Researcher: The target is a DUF3368 domain-containing protein from candidate division MSBL1, possibly a single domain of it: MKDSRTFIDASTIIALASIGELNFLKKIFEEINITPHVRSEILVENYPETNRISEAIGEWMKVIEINENNLKKYEKHGLGKGESSIIDIARKDDRLVLDDPVARNVAKVNGLNFTGLIGLIVEASHAGLISSERGKKILDKLSSSDFRMTSELYNWAIKRL

The starting design is a 75-residue minibinder: SLLERFIEVADFSEEPSSLEELLEKAEQYISDAAAVIREHLEENGSISDDDELEIFEMAQDLSSLLERQARRLAQ

Co-folded model of the target and the binder:
Amino acid sequence: MKDSRTFIDASTIIALASIGELNFLKKIFEEINITPHVRSEILVENYPETNRISEAIGEWMKVIEINENNLKKYEKHGLGKGESSIIDIARKDDRLVLDDPVARNVAKVNGLNFTGLIGLIVEASHAGLISSERGKKILDKLSSSDFRMTSELYNWAIKRL
Amino acid sequence: SLLERFIEVADFSEEPSSLEELLEKAEQYISDAAAVIREHLEENGSISDDDELEIFEMAQDLSSLLERQARRLAQ
Repeated sequence: MKDSRTFIDASTIIALASIGELNFLKKIFEEINITPHVRSEILVENYPETNRISEAIGEWMKVIEINENNLKKYEKHGLGKGESSIIDIARKDDRLVLDDPVARNVAKVNGLNFTGLIGLIVEASHAGLISSERGKKILDKLSSSDFRMTSELYNWAIKRL
Repeated sequence: SLLERFIEVADFSEEPSSLEELLEKAEQYISDAAAVIREHLEENGSISDDDELEIFEMAQDLSSLLERQARRLAQ
């Protein structure tokens, strides 16, 4: 097996947990990777699936150690420590799931492989991991939440399920 | 992919130091992105579903970055 890892930032995890859909990540990935800063961000909030996040850590969400000294260079971009830590440790063959626009921009400039949650949902539907009906349900919940999604992106995704 | 080509034409990784610099970066980004999309259409005759996703996500990201930076600089 190629040593490809999937890293997911806090905003993606929080978005899914906030709408009760954290299990979507477990369903499409055998395991995911987070950093200590991402862990701290997702455990501080009190939202519908806080207990499920705690259970996932150590089961299918692996915490990957980082070098704190490397993170200072990302402060000039206004990037949070969670996102900075993911971008710092990522290799070009890792898969990143990033939904913060600053993090996505920095990852793009560094040539890293990433996708957003909306693209991931459509991909999962096309791969048969979720039904189109299930994908629509998740997208509708996201559209009604604090998750940032333009009507154009939503309409694109609905049509592609 | 269009995303890979966009990496080469625009860089918002450094925060602008003024609203004037923000506007200059935004104008350059839009111009470069338009050129990449135009060139892609000339070469391929159409855009794929994956290309459309990249375009819509790019537009959403640019809007968010401009809004965030404008708020930061206005403080």

How does it sit on the target?

Modeller: Every structure and binding outcome here comes from prediction, with nothing measured. The binder lies mainly along its third helix. Its L53 and F56 rest against target W156, while S64 and L65 cover target P101. Its acidic side chains pair with target R104, R148 and R160. The first helix reaches target K108, and the following loop meets target H77.

Researcher: The first round makes the replacement D61->G in the binder. What happens?

Modeller: D61 lies against target P101 and forms a salt bridge with target R104. The glycine variant is predicted to bind more weakly and cannot be placed reliably. Losing the charge pair may be responsible, and glycine also tends to loosen helices.

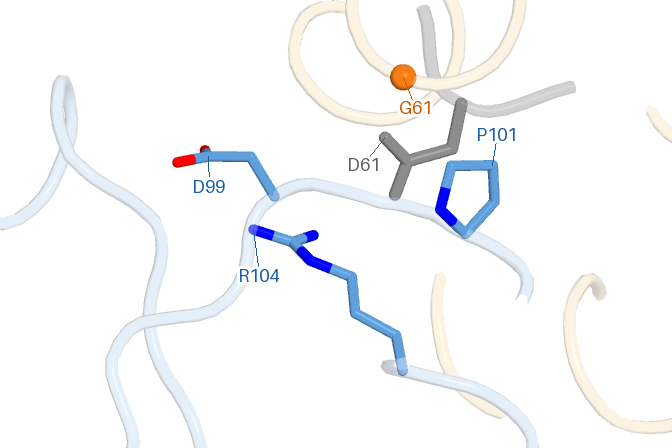
D61->G near target D99, P101 and R104, with the old side chain gray, the new residue orange and target residues blue. Here and below, any dashes link polar atoms that lie close in one sampled model; the text follows the consensus of the predictions, so the two can differ.

Researcher: What about S13->K, in the loop?

Modeller: The backbone of S13 hydrogen-bonds to target H77. With lysine, the prediction is about level. K13 finds no lasting partner, so that bond seems dispensable in this design.

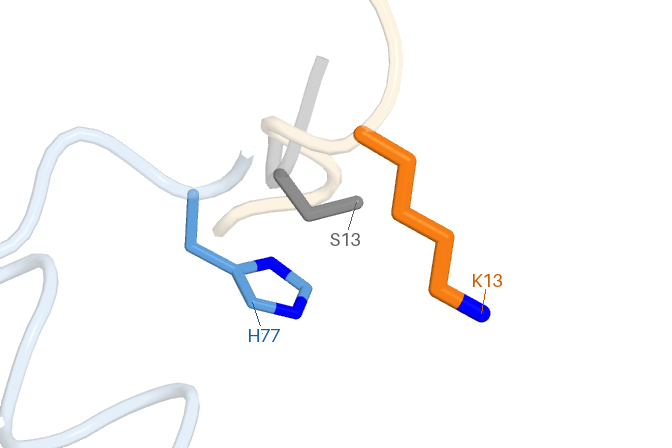
S13->K beside target H77, with the old binder laid onto the new pose.

Researcher: And D49->Q + E57->I?

Modeller: D49 pairs with target R160, while E57 pairs with target R104 and touches target L153. This variant comes out behind in the prediction, with no dependable pose. Removing the salt bridges is a plausible cause, though neither replacement can be blamed separately.

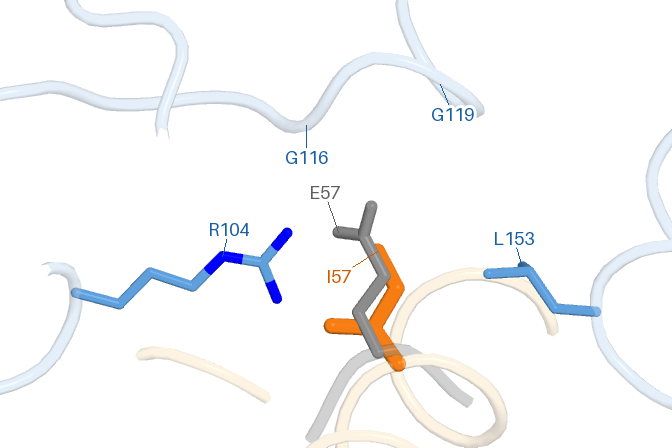
E57->I among target R104, G116, G119 and L153.

Researcher: How does L53->F + S63->D fare?

Modeller: L53 sits against target G119 and W156, and S63 only grazes target R148. Predicted binding is essentially unchanged. F53 adds target L153 to its neighbours, and D63 pairs with target R148 and touches T150, but the extra contacts bring no evident advantage.

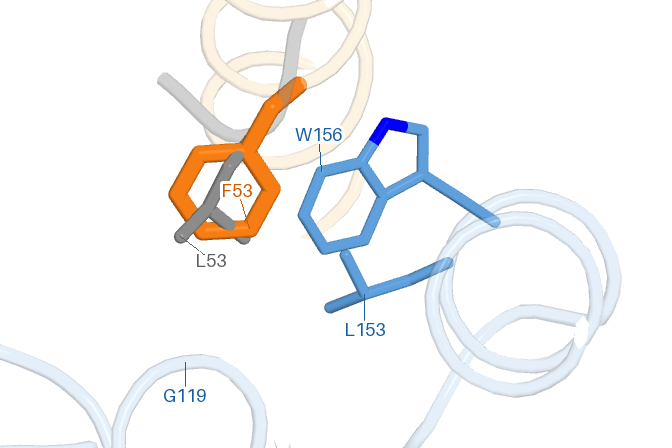
L53->F with target G119, L153 and W156.

Researcher: What comes of E15->R + F56->Y?

Modeller: E15 has no stable contact, whereas F56 lies across target E152, L153 and W156. The pair comes out about even in the prediction. R15 stays free and Y56 keeps the same neighbours, suggesting that either ring fits. Elsewhere, the backbone of binder A10 gains a hydrogen bond to target N105.

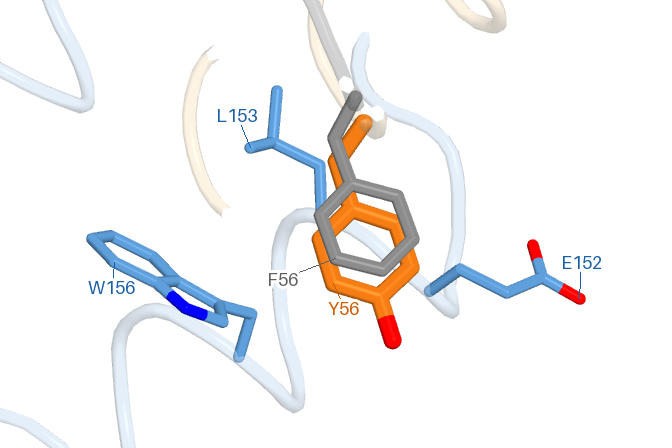
F56->Y with target E152, L153 and W156.

Researcher: And L3->W + S13->N?

Modeller: L3 leans on target K108, and S13 has its backbone bond to target H77. Again the prediction hardly moves. Binder W3 and F6 now reach target N105, but N13 lets go of target H77 and I7 leaves target K108, so gains and losses may cancel. The starting sequence remains the working design.

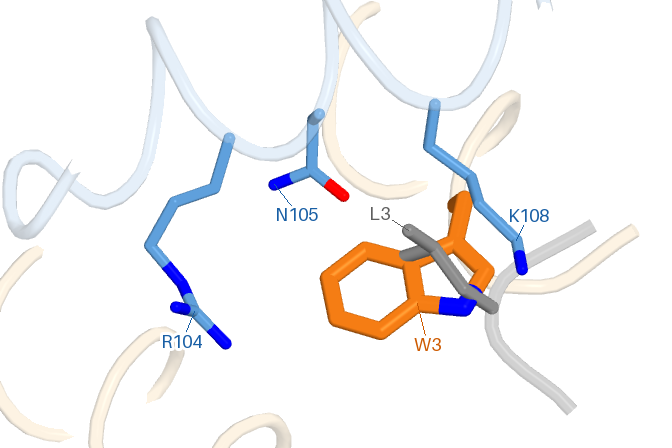
L3->W near target R104, N105 and K108, with the old binder laid onto the new pose.

Researcher: What does Q60->L do?

Modeller: Q60 hydrogen-bonds to the backbone of target R148 and T150 and nestles against target M149, T150 and L153. The leucine variant is predicted to bind more tightly and becomes the working design. L60 touches just target R148, while binder E14 and E15 pick up target K76. The local contacts don't explain the gain, though the loop's new hold may contribute.

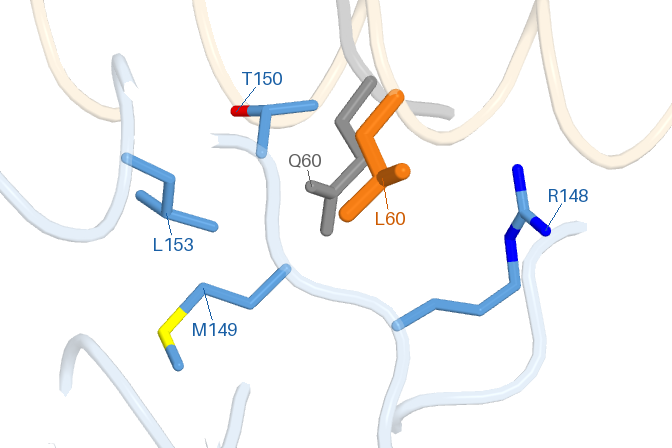
Q60->L with target R148, M149, T150 and L153.

Researcher: On that background, how does D61->E go?

Modeller: D61 still rests on target P101 and pairs with target R104. Glutamate comes out far behind in the prediction, without a reliable pose. Since the charge is retained, the likely difficulty is fitting a longer side chain there.

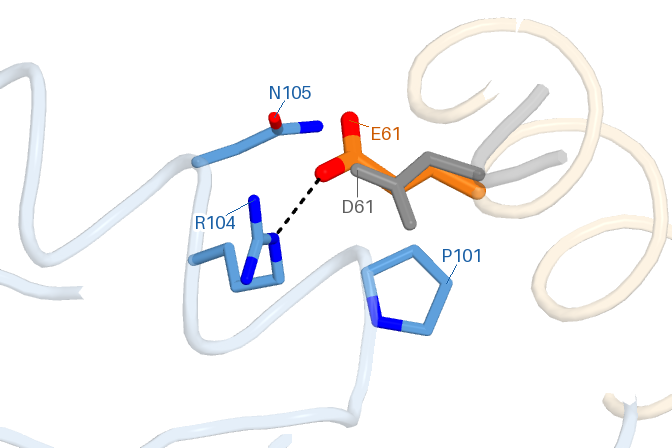
D61->E near target P101, R104 and N105.

Researcher: And E52->A?

Modeller: E52 forms a salt bridge with target R160. With alanine, the design is predicted to bind much more weakly, and its placement becomes uncertain. That charge pair probably helps secure this end of the helix.

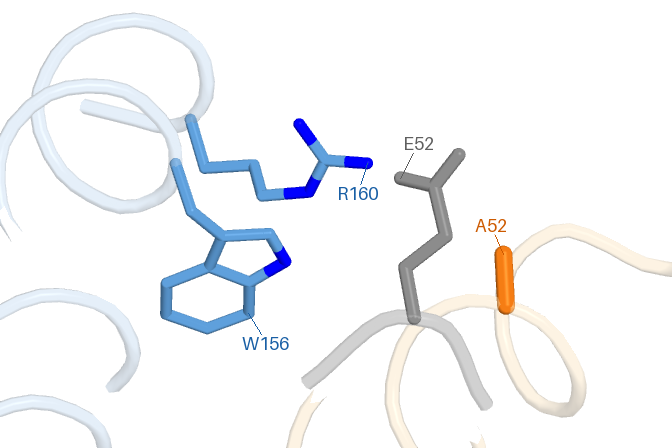
E52->A beside target W156 and R160.

Researcher: This round tries S13->K again, now with L60 present. What follows?

Modeller: Here S13 hydrogen-bonds to target H77 through both backbone and side chain, and touches target N105. Lysine comes out behind in the prediction, with no settled pose. Serine is more involved in this background, which may be why a previously tolerated replacement now has a cost.

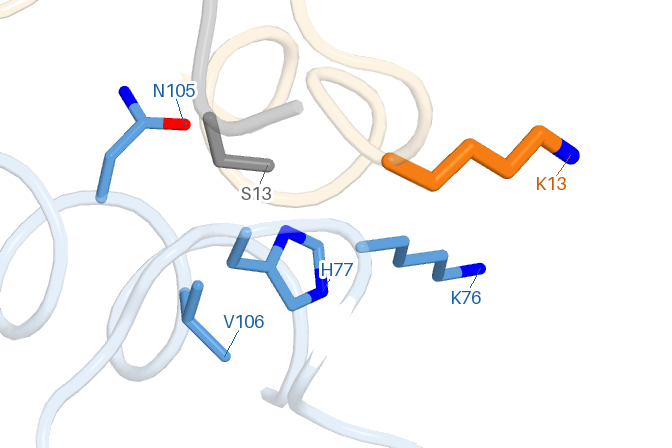
S13->K near target K76, H77, N105 and V106, with the variant laid onto the earlier design's pose.

Researcher: What about D61->F?

Modeller: This replaces the aspartate that meets target P101 and R104. The variant is predicted to bind far more weakly, and no convincing arrangement emerges. Taken with glycine and glutamate, it suggests that the site needs both a negative charge and a short side chain.

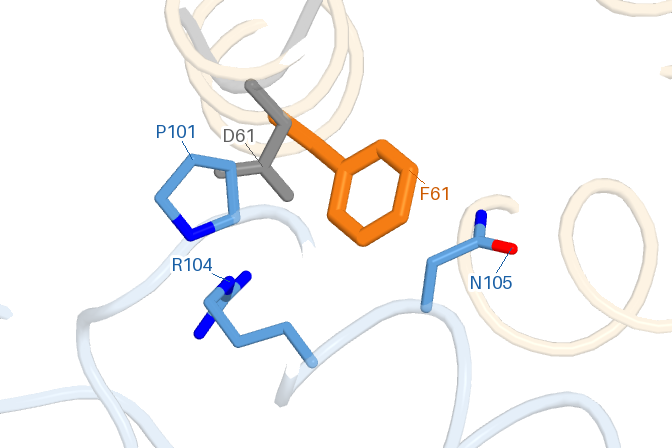
D61->F near target P101, R104 and N105, with the variant laid onto the earlier design's pose.

Researcher: And S13->A + E52->R?

Modeller: S13 engages target H77 and N105, and E52 pairs with target R160. In the prediction this combination falls far behind and lacks a trustworthy pose. Alanine removes the hydroxyl, and arginine brings a positive charge near target R160. Either could hurt, although the alanine round already shows that position 52 is sensitive alone.

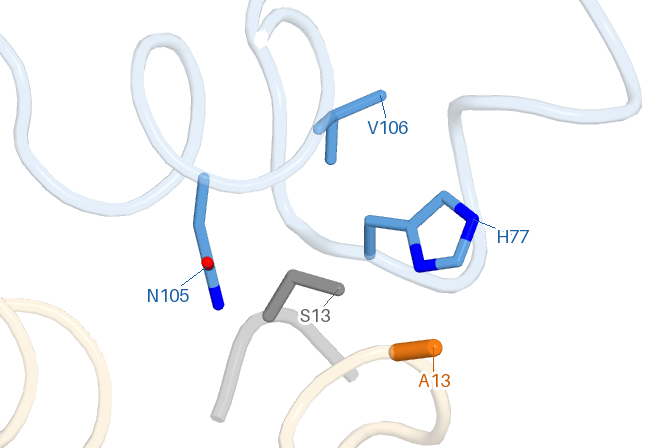
S13->A with target H77, N105 and V106.

Researcher: How about L65->V?

Modeller: L65 covers target P101 and V102. The valine design is predicted to bind much more weakly, leaving its position unresolved. Valine may be too short to reach this nonpolar patch, and its branching near the backbone suits a helix less well.

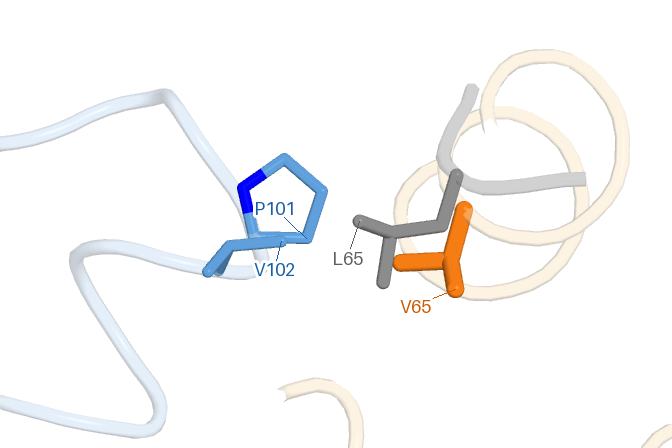
L65->V beside target P101 and V102.

Researcher: Back in the loop, what does E14->L do?

Modeller: E14 lies along target K76 and forms a salt bridge with it. Leucine leaves predicted binding about the same and is not kept. It touches target K76 and H77, so nonpolar contact may make up for the lost charge pair.

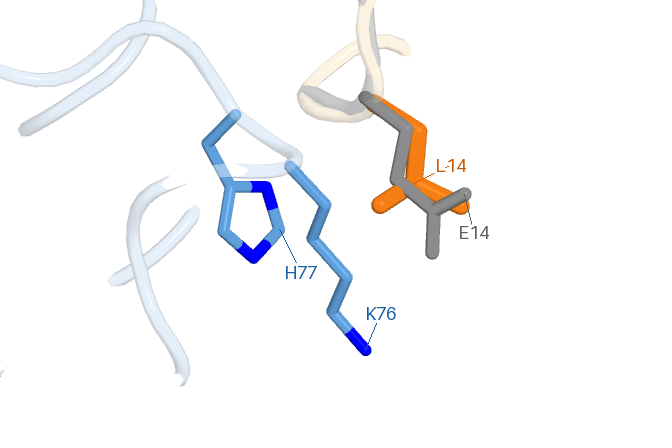
E14->L beside target K76 and H77.

Researcher: And E14->D + E15->R?

Modeller: Alongside E14's salt bridge, E15 makes a backbone-to-backbone hydrogen bond with target K76 and touches target H77. These replacements come out behind in the prediction. D14 has no steady partner, and R15 merely brushes target K76 and G78. Binder E4 gains a salt bridge to target K108, but E57 stops lying against target R104. The looser loop may outweigh the gains.

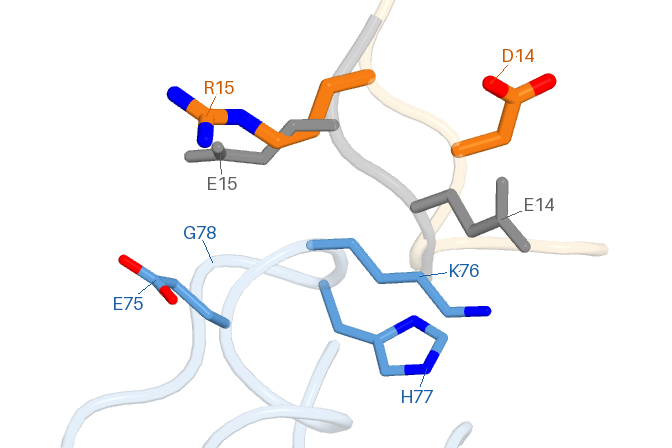
E14->D + E15->R near target E75, K76, H77 and G78.

Researcher: What happens with L53->Q?

Modeller: L53 rests on target W156. With glutamine the design is predicted to bind far more weakly and has no well-defined pose. A polar amide probably suits this aromatic surface poorly, whereas the nonpolar phenylalanine was tolerated in an earlier pair.

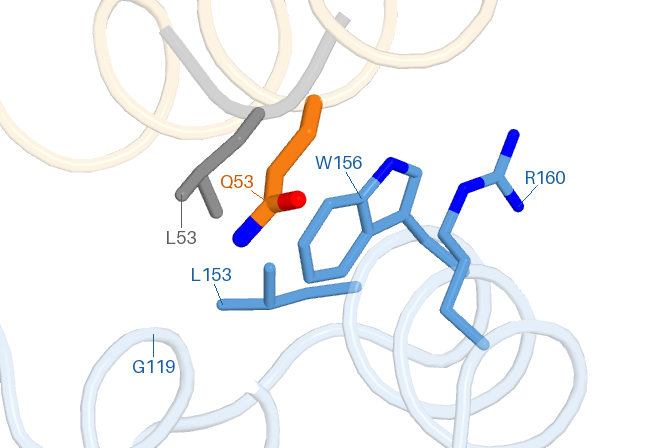
L53->Q near target G119, L153, W156 and R160, with the variant laid onto the earlier design's pose.

Researcher: And I7->F, in the first helix?

Modeller: I7 only skims target K108. Phenylalanine comes out ahead in the prediction and joins L60 in the working design. F7 spreads across target R104, N105 and K108. Binder L3 now meets target F114, E4 meets target K108, and the A10 backbone bonds to target N105, although E14 and E15 release target K76. The larger ring probably fills a gap and seats the first helix better.

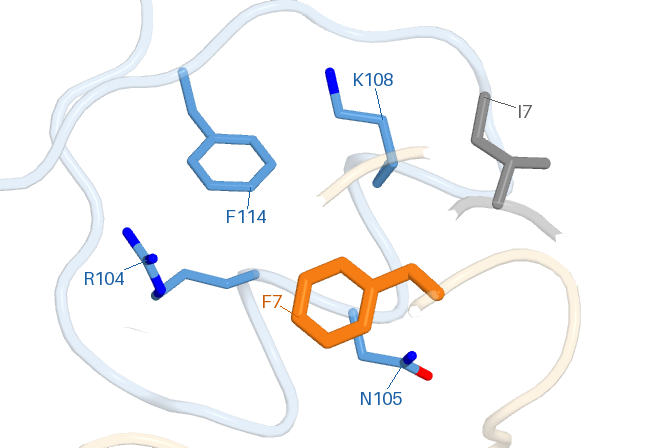
I7->F with target R104, N105, K108 and F114.

Researcher: What about L60->Q + S64->T?

Modeller: L60 touches target R148 and T150, while S64 touches target P101 and hydrogen-bonds to target R148. This variant is predicted to bind more tightly, and both replacements are kept. Q60 recovers its hydrogen bonds to target R148 and T150, and T64 lies against target P101 and R148. The restored bonds and threonine's extra methyl may help, but their effects aren't separated. Leucine was favored earlier, so the preference at position 60 may depend on its surroundings.

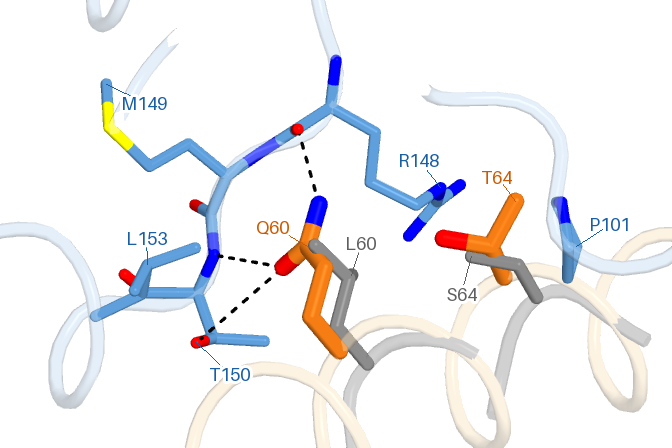
L60->Q + S64->T with target P101, R148, M149, T150 and L153.

Researcher: Which design is best overall?

Modeller: That working design, which differs from the start by I7->F + S64->T and is predicted to bind far more tightly, with a confidently modelled interface: SLLERFFEVADFSEEPSSLEELLEKAEQYISDAAAVIREHLEENGSISDDDELEIFEMAQDLSTLLERQARRLAQ

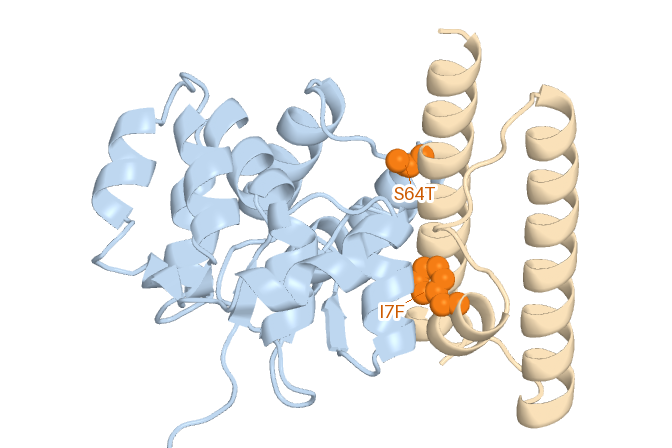
The whole final complex, with the target pale blue, the binder pale orange and the side chains that differ from the start as orange spheres.

Researcher: So what does this target want from a binder?

Modeller: The predictions favor a helix combining nonpolar contacts with well-placed acids. On the binder, that means aspartate at 61 for target R104 and glutamate at 52 for target R160, supported by E57 and D49. It also means a large nonpolar residue at 53 and an aromatic at 56 against target W156, with leucine at 65 over target P101. Binder E67 and R68 add salt bridges to target R148 and D100, though neither is varied.

The predictions also favor phenylalanine at binder position 7, across target R104, N105 and K108, and in that setting Q60 with T64. Serine at 13 is preferred where its side chain engages target H77. They disfavor replacing D61, even with glutamate, removing the acid at 52, making 53 polar or shortening 65, and they do not reward every added contact.